User: The target is the translation initiation factor eIF-2B subunit gamma-like protein from Amniota: MKEGLCFRVSTLGLYIEANKQVSKLLPDLCPEEPLVHSSAQIVSKHLVGVDCLIGPDTQVGEKSSIKHSVIGSSCVVKDRVTLTNCLLMNSVTVEEGSNIQGSVICNNAVIENGADIKDCLVGNGQRIEAKAKRVNEVIVGNDQLMEI

The starting binder is an antibody Fv: VH: QVQLQQSDAELVKPGASVKISCKASGYDFTDFTIHWVKQKPEQGLEWIGYIWPSDDDTKYNEKFKGKATLTADKSSSTAYMQLNSLTSEDSAVYFCKMGPYYYWGQGTTLTVSS VL: DIVMTQSQKFMSTSLGNRVSVTCKASQNIYNHLAWFQQKPGQSPKTLIYSATRRFSGVPDRFTGSGSGTDFTLTINNVQSEDLAEYFCQQDLGKPHTFGGGTKLEIK

Where does it sit?

Model: It covers a set of target loops rich in charged residues. The heavy chain meets E62, K63, D79, R80 and K131, while the light chain lies over V76, K78, E112 and R127. Binder residues carry H: or L: for heavy or light, target residues have no prefix, and numbering is sequential along each chain. All structures and binding changes here are computed, not measured.

User: What does H:Y50W do?

Model: Computed binding goes down sharply. In CDR-H2, H:Y50 hydrogen-bonds to D79. Tryptophan lacks the hydroxyl, and its broader ring may fit poorly, though the variant cannot be placed reliably enough to tell.

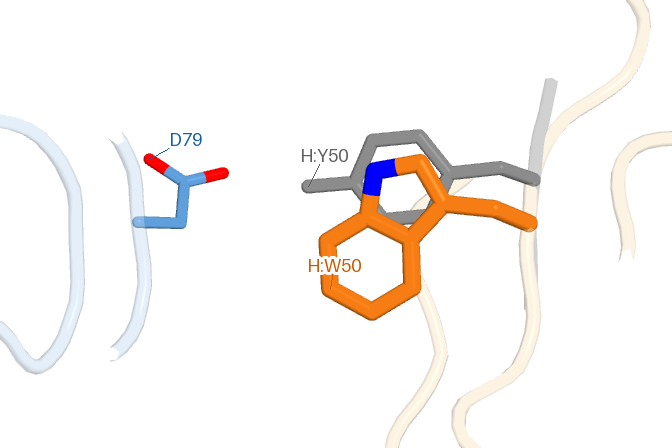
H:Y50W is shown beside D79, with the old side chain gray, the new one orange and the target's residues blue. The close-ups each come from a single predicted structure, whose polar contacts are dashed; only those that persist from model to model count as bonds in the text.

User: How about H:D55Y with L:Y49G?

Model: Predicted binding is much weaker. The swaps remove a CDR-H2 salt bridge to R80 and a framework tyrosine's hydrogen bonds to E112 and R127. No trustworthy complex emerges, and either loss could be responsible.

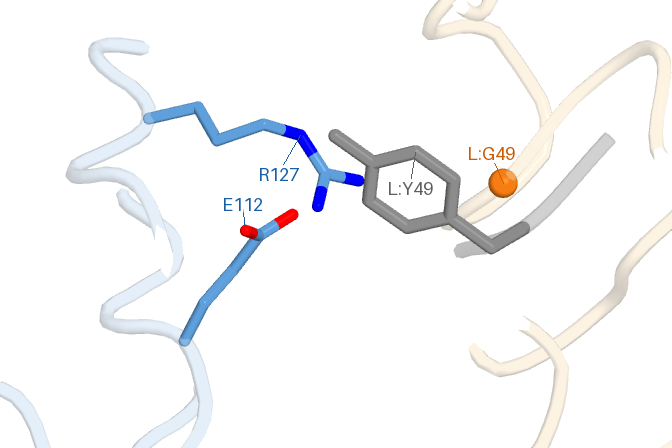
L:Y49G is shown with E112 and R127.

User: And H:D31Y with L:H32F?

Model: This variant comes out far behind in the prediction. H:D31 in CDR-H1 forms a salt bridge with K131, which neutral tyrosine cannot do. L:H32 in CDR-L1 rests against V76, K78 and T93. The new arrangement is uncertain, and the two effects cannot be separated.

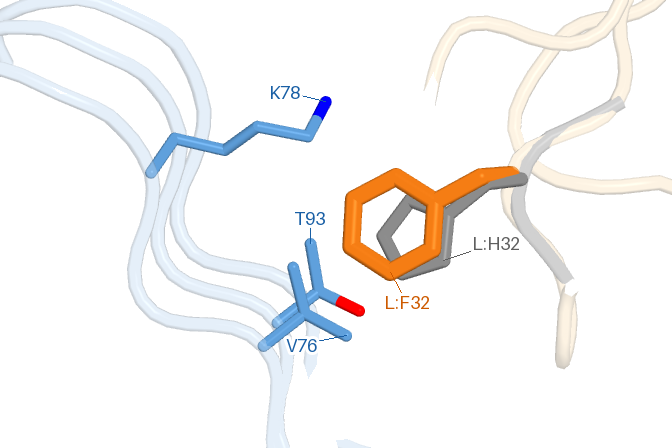
L:H32F is laid onto the earlier design's pose, beside V76, K78 and T93.

User: What happens with H:D55E?

Model: It is expected to reduce affinity greatly, and no dependable pose results. Glutamate keeps the charge that pairs with R80 but adds a methylene, suggesting that this site depends on aspartate's short reach and that charge alone is insufficient.

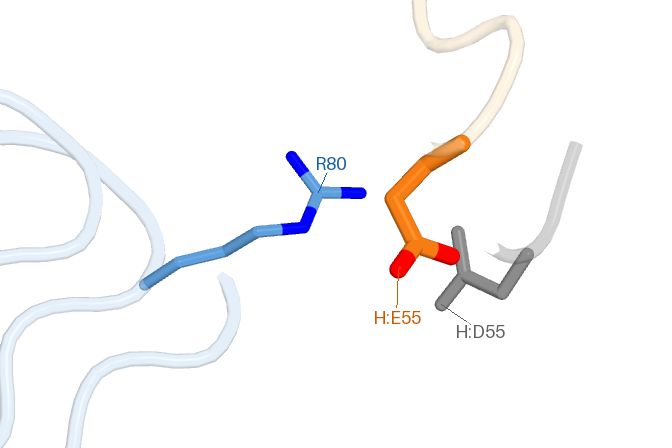
H:D55E is shown next to R80.

User: What about H:S54T with L:H32F?

Model: Computed binding goes up, and this variant replaces the start as the running best. In CDR-H2, H:S54's hydrogen bond to R80 disappears, and threonine finds no lasting partner. L:F32 keeps histidine's contacts with V76, K78 and T93, perhaps suiting their nonpolar parts better. K78 trades its salt bridge with L:D91 for a hydrogen bond to the backbone of L:L92, which leaves Q59. Neither swap earns sole credit, but H:D31Y now looks the likelier culprit in the earlier pairing.

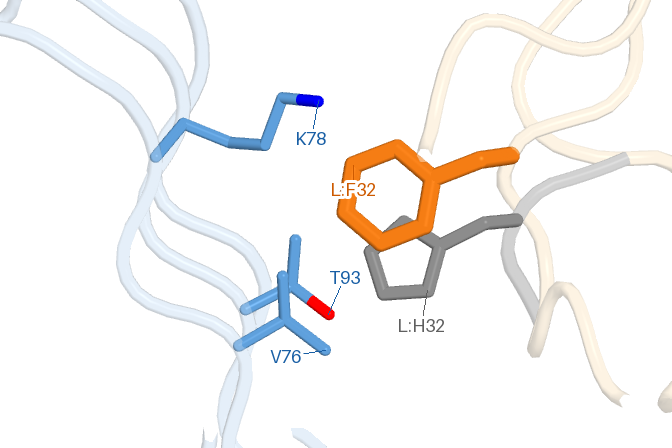
L:H32F is shown among V76, K78 and T93.

User: How do H:Y102K and L:N31R fare?

Model: Predicted binding is stronger, so both carry forward. In CDR-H3, tyrosine's packing against N113 gives way to a lysine that only grazes N113 and A130. In CDR-L1, asparagine hardly reaches T93, V110 and R127, whereas the longer arginine lies against V110 and hydrogen-bonds to the N108 backbone. That reach plausibly outweighs the lost packing.

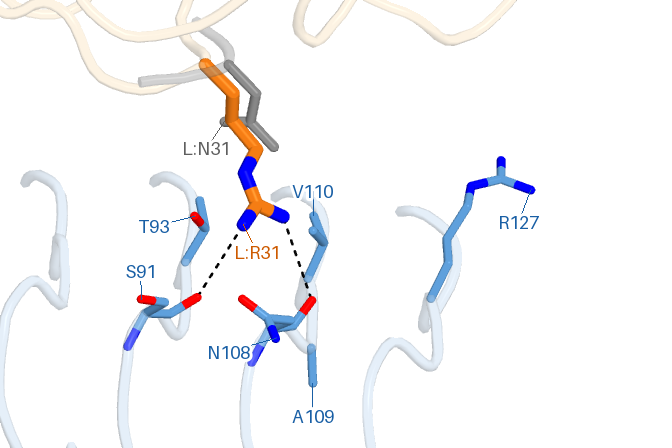
L:N31R is shown with target residues including T93, N108, V110 and R127.

User: What comes of H:D55I with L:F32M?

Model: Computed binding drops steeply. Isoleucine cannot form the salt bridge to R80, and flexible methionine replaces the flat ring against V76, K78 and T93. The modelled complex is too uncertain to reveal new contacts.

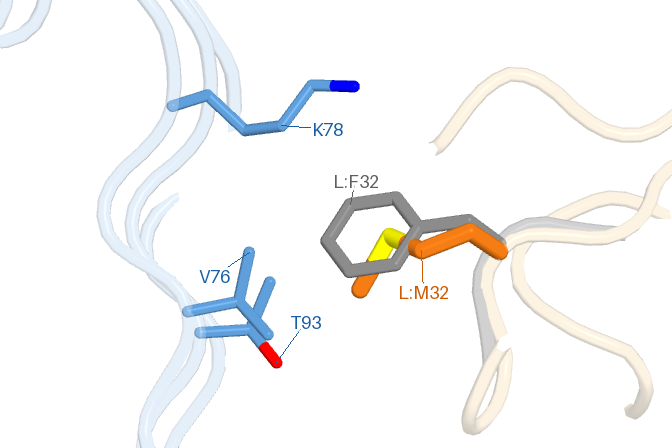
L:F32M is laid onto the earlier design's pose, near V76, K78 and T93.

User: And H:F32H with H:Y101N?

Model: The pair falls far behind in the prediction, with no clear placement on the target. H:F32 in CDR-H1 presses against N113 and K131, and H:Y101 in CDR-H3 hydrogen-bonds to E95. Histidine may be too polar for that packing, or asparagine too short to reach E95.

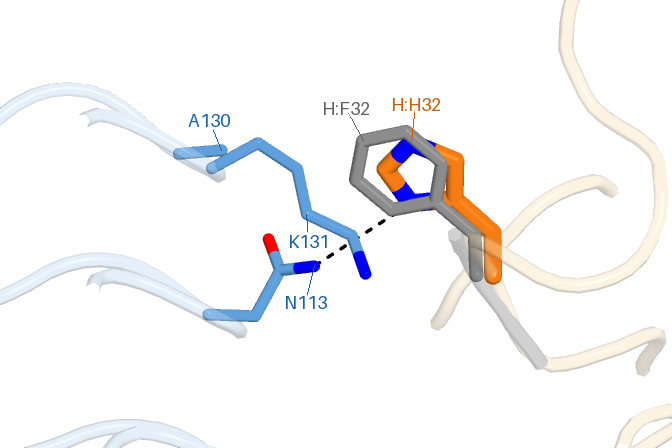
H:F32H is shown with N113, A130 and K131.

User: What does L:F32Q do?

Model: It is expected to enhance affinity and joins the running best. Phenylalanine only packs against V76, K78 and T93, while glutamine keeps the V76 contact and hydrogen-bonds to T93. Its amide seems to suit this partly polar patch.

The neighbors shift too. H:Y101 settles against E95, L:Y30 against Q59 and S74, and L:R53 no longer crowds the similarly charged R127. In exchange, L:R31 loses its V110 contact and L:L92 its backbone bond to K78.

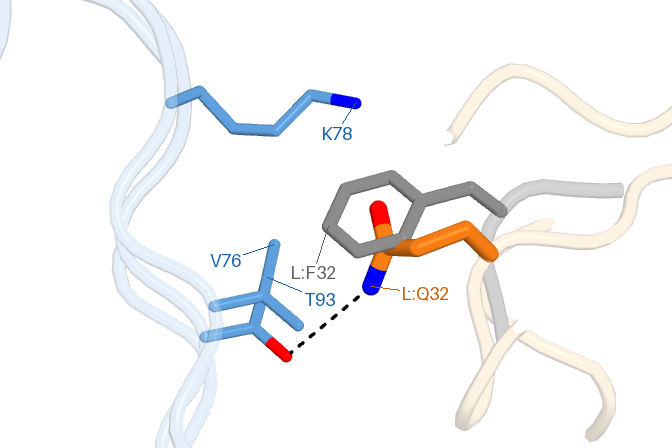
L:F32Q is shown beside V76, K78 and T93.

User: How about H:Y101R with L:L92F?

Model: Predicted binding is far weaker. Arginine turns the hydrogen bond to E95 into a salt bridge, but brings positive charge close to K78, which may cancel the benefit. In CDR-L3, leucine's contact with V76 is replaced by phenylalanine's with Q59, and L:Y30 loses its own packing there. Either swap could be costly.

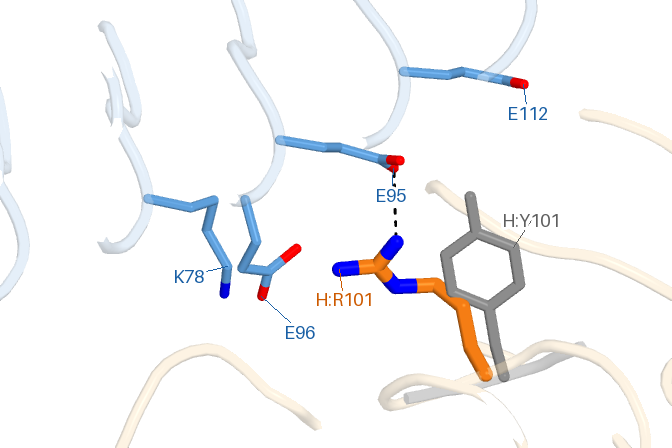
H:Y101R is shown with K78, E95, E96 and E112.

User: What about H:D31Y with L:R53E?

Model: Computed binding goes down. H:Y31 touches G114 and K131 but gives up the K131 salt bridge and a backbone hydrogen bond to N113. In CDR-L2, glutamate gains a salt bridge to R127, where arginine only packs, yet loses the hydrogen bond to the G125 backbone. The new charge pair apparently does not cover the losses.

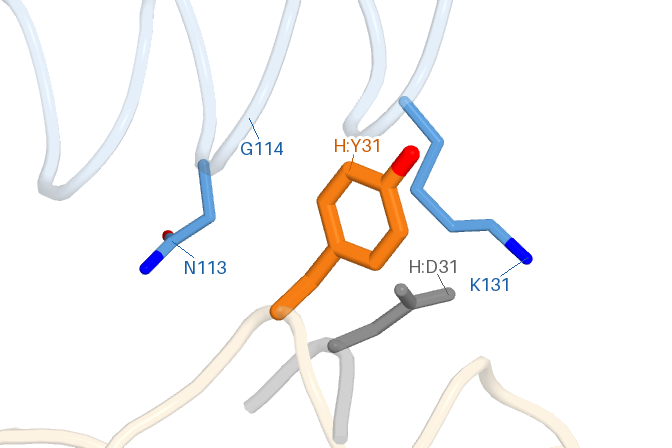
H:D31Y is shown near N113, G114 and K131.

User: And H:Y50R with H:K102Y?

Model: This variant comes out ahead in the prediction and becomes the running best. H:R50 exchanges tyrosine's hydrogen bond to D79 for a salt bridge with E62. The restored H:Y102 hydrogen-bonds to E95 and rests on N113 and A130, whereas lysine merely brushes E112 and A130. H:T33 also gains a hydrogen bond to E96, although H:D57 now sits near the similarly charged E62.

Both swaps may contribute. The return to tyrosine also hints that L:N31R drives the earlier gain made alongside H:Y102K.

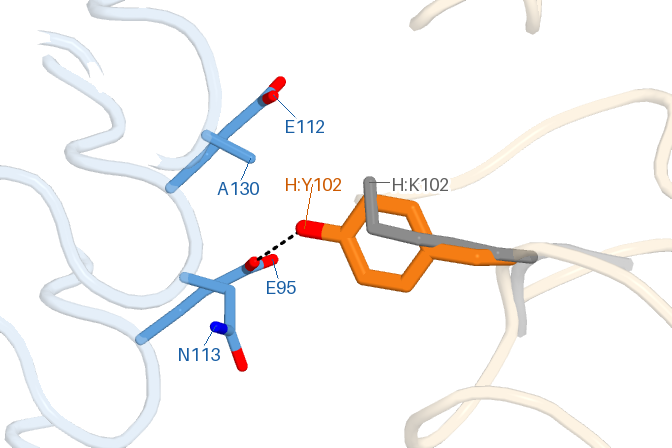
H:K102Y is shown with E95, E112, N113 and A130.

User: What happens with H:T33V and L:Y49W?

Model: They are expected to reduce affinity substantially. In CDR-H1, valine matches threonine's shape but lacks the hydroxyl that bonds to E96. Tryptophan spreads over V110, E112 and R127 without tyrosine's hydrogen bonds. Elsewhere, H:Y102 gains a bond to E112 and L:R53 to the N108 backbone, but the H:R50 bridge to E62 and an L:Y30 bond to Q59 disappear, and acidic L:D91 approaches E95. Packing seems a poor substitute for these polar contacts.

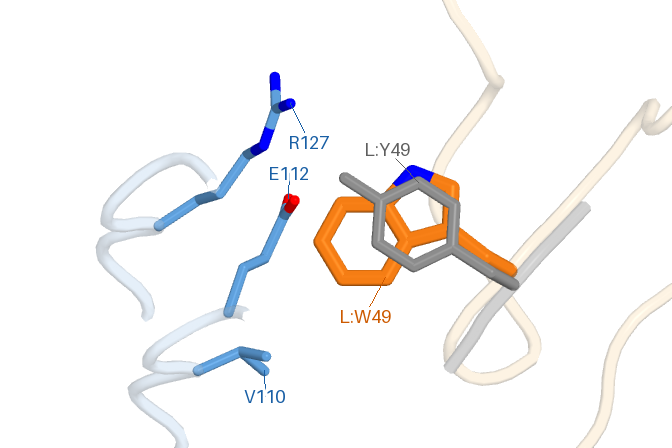
L:Y49W is shown against V110, E112 and R127.

User: How do L:R53N and L:D91N fare?

Model: Computed binding falls a long way, leaving the pose unresolved. In the running best, L:R53 reaches V110 and the G125 backbone, while L:D91 in CDR-L3 again forms a salt bridge with K78, plus a backbone hydrogen bond. Asparagine shortens the former and neutralizes both, so lost reach or lost charge could explain the result.

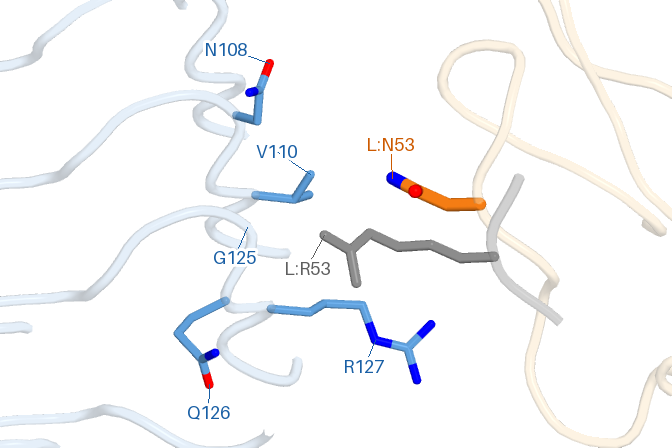
L:R53N is shown with target residues including V110, G125 and R127.

User: What about H:T33F with L:R31K?

Model: Predicted binding is weaker. Phenylalanine replaces the E96 hydrogen bond with packing against D79, R80 and E96, while H:W52 loses touch with E96 and H:R50 gains a bridge to D79. Lysine keeps arginine's charge but holds no stable contact, probably because the bonds to the S91 and N108 backbones need arginine's branched, donor-rich tip.

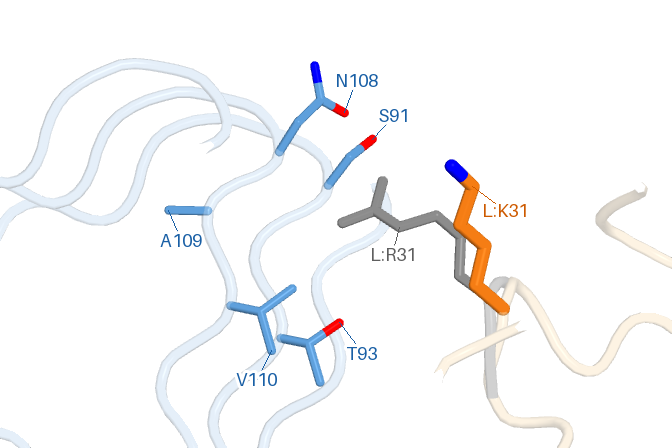
L:R31K is shown with target residues including S91, N108 and V110.

User: And H:F32Y with H:D57M?

Model: This variant trails badly in the prediction. Tyrosine keeps phenylalanine's contacts with N113 and K131 but loses A130. In CDR-H2, methionine relieves the repulsion with E62, yet only leans on K63, where aspartate forms salt bridges with K63 and R80. H:R50 gains a bridge to D79, and L:Y30 loses its bond to Q59. Losing aspartate's bridges is a plausible cause, though neither swap is isolated.

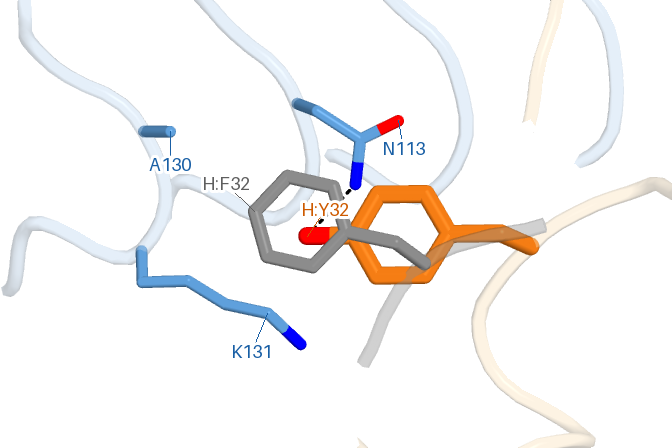
H:F32Y is shown beside N113, A130 and K131.

User: Which design is best overall?

Model: It carries H:Y50R, H:S54T, L:N31R and L:H32Q, with H:Y102 restored, and its predicted binding is far stronger than the start's, with a confidently modelled interface: VH: QVQLQQSDAELVKPGASVKISCKASGYDFTDFTIHWVKQKPEQGLEWIGRIWPTDDDTKYNEKFKGKATLTADKSSSTAYMQLNSLTSEDSAVYFCKMGPYYYWGQGTTLTVSS VL: DIVMTQSQKFMSTSLGNRVSVTCKASQNIYRQLAWFQQKPGQSPKTLIYSATRRFSGVPDRFTGSGSGTDFTLTINNVQSEDLAEYFCQQDLGKPHTFGGGTKLEIK

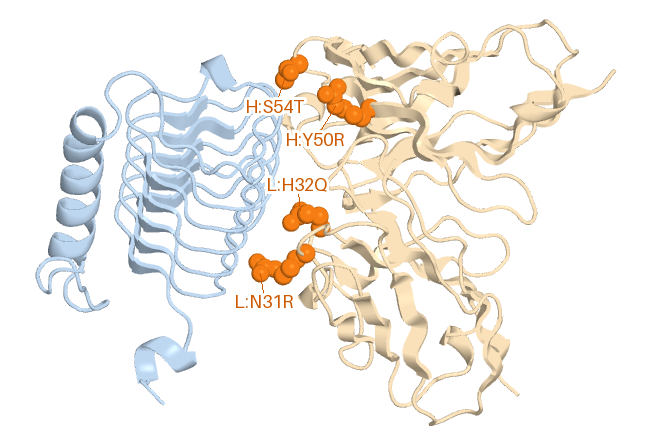
The whole final complex shows the target in pale blue, the binder in pale orange and the side chains that differ from the start as orange spheres.

User: What does this target want from a binder?

Model: The predictions favor charges matched to each patch: aspartates at H:31 for K131, H:55 for R80, H:57 for K63 and R80, and L:91 for K78, with H:R50 and H:K59 facing E62 and L:K94 facing D79. They also favor well-placed hydrogen bonds, from L:Q32 to T93, H:T33 to E96, H:Y101 and H:Y102 to E95, and L:Y49 to E112 and R127. Long arginines at L:31 and L:53 reach the target's backbone, while H:F32, H:W52, L:Y30 and L:L92 supply packing.

Single swaps give the clearest evidence: the predictions prefer glutamine to phenylalanine at L:32, and disfavor tryptophan at H:50 and even glutamate at H:55. The paired swaps suggest, less firmly, avoiding neutral replacements for the bridging aspartates, extra positive charge beside K78, and nonpolar bulk in place of a hydrogen-bonding hydroxyl.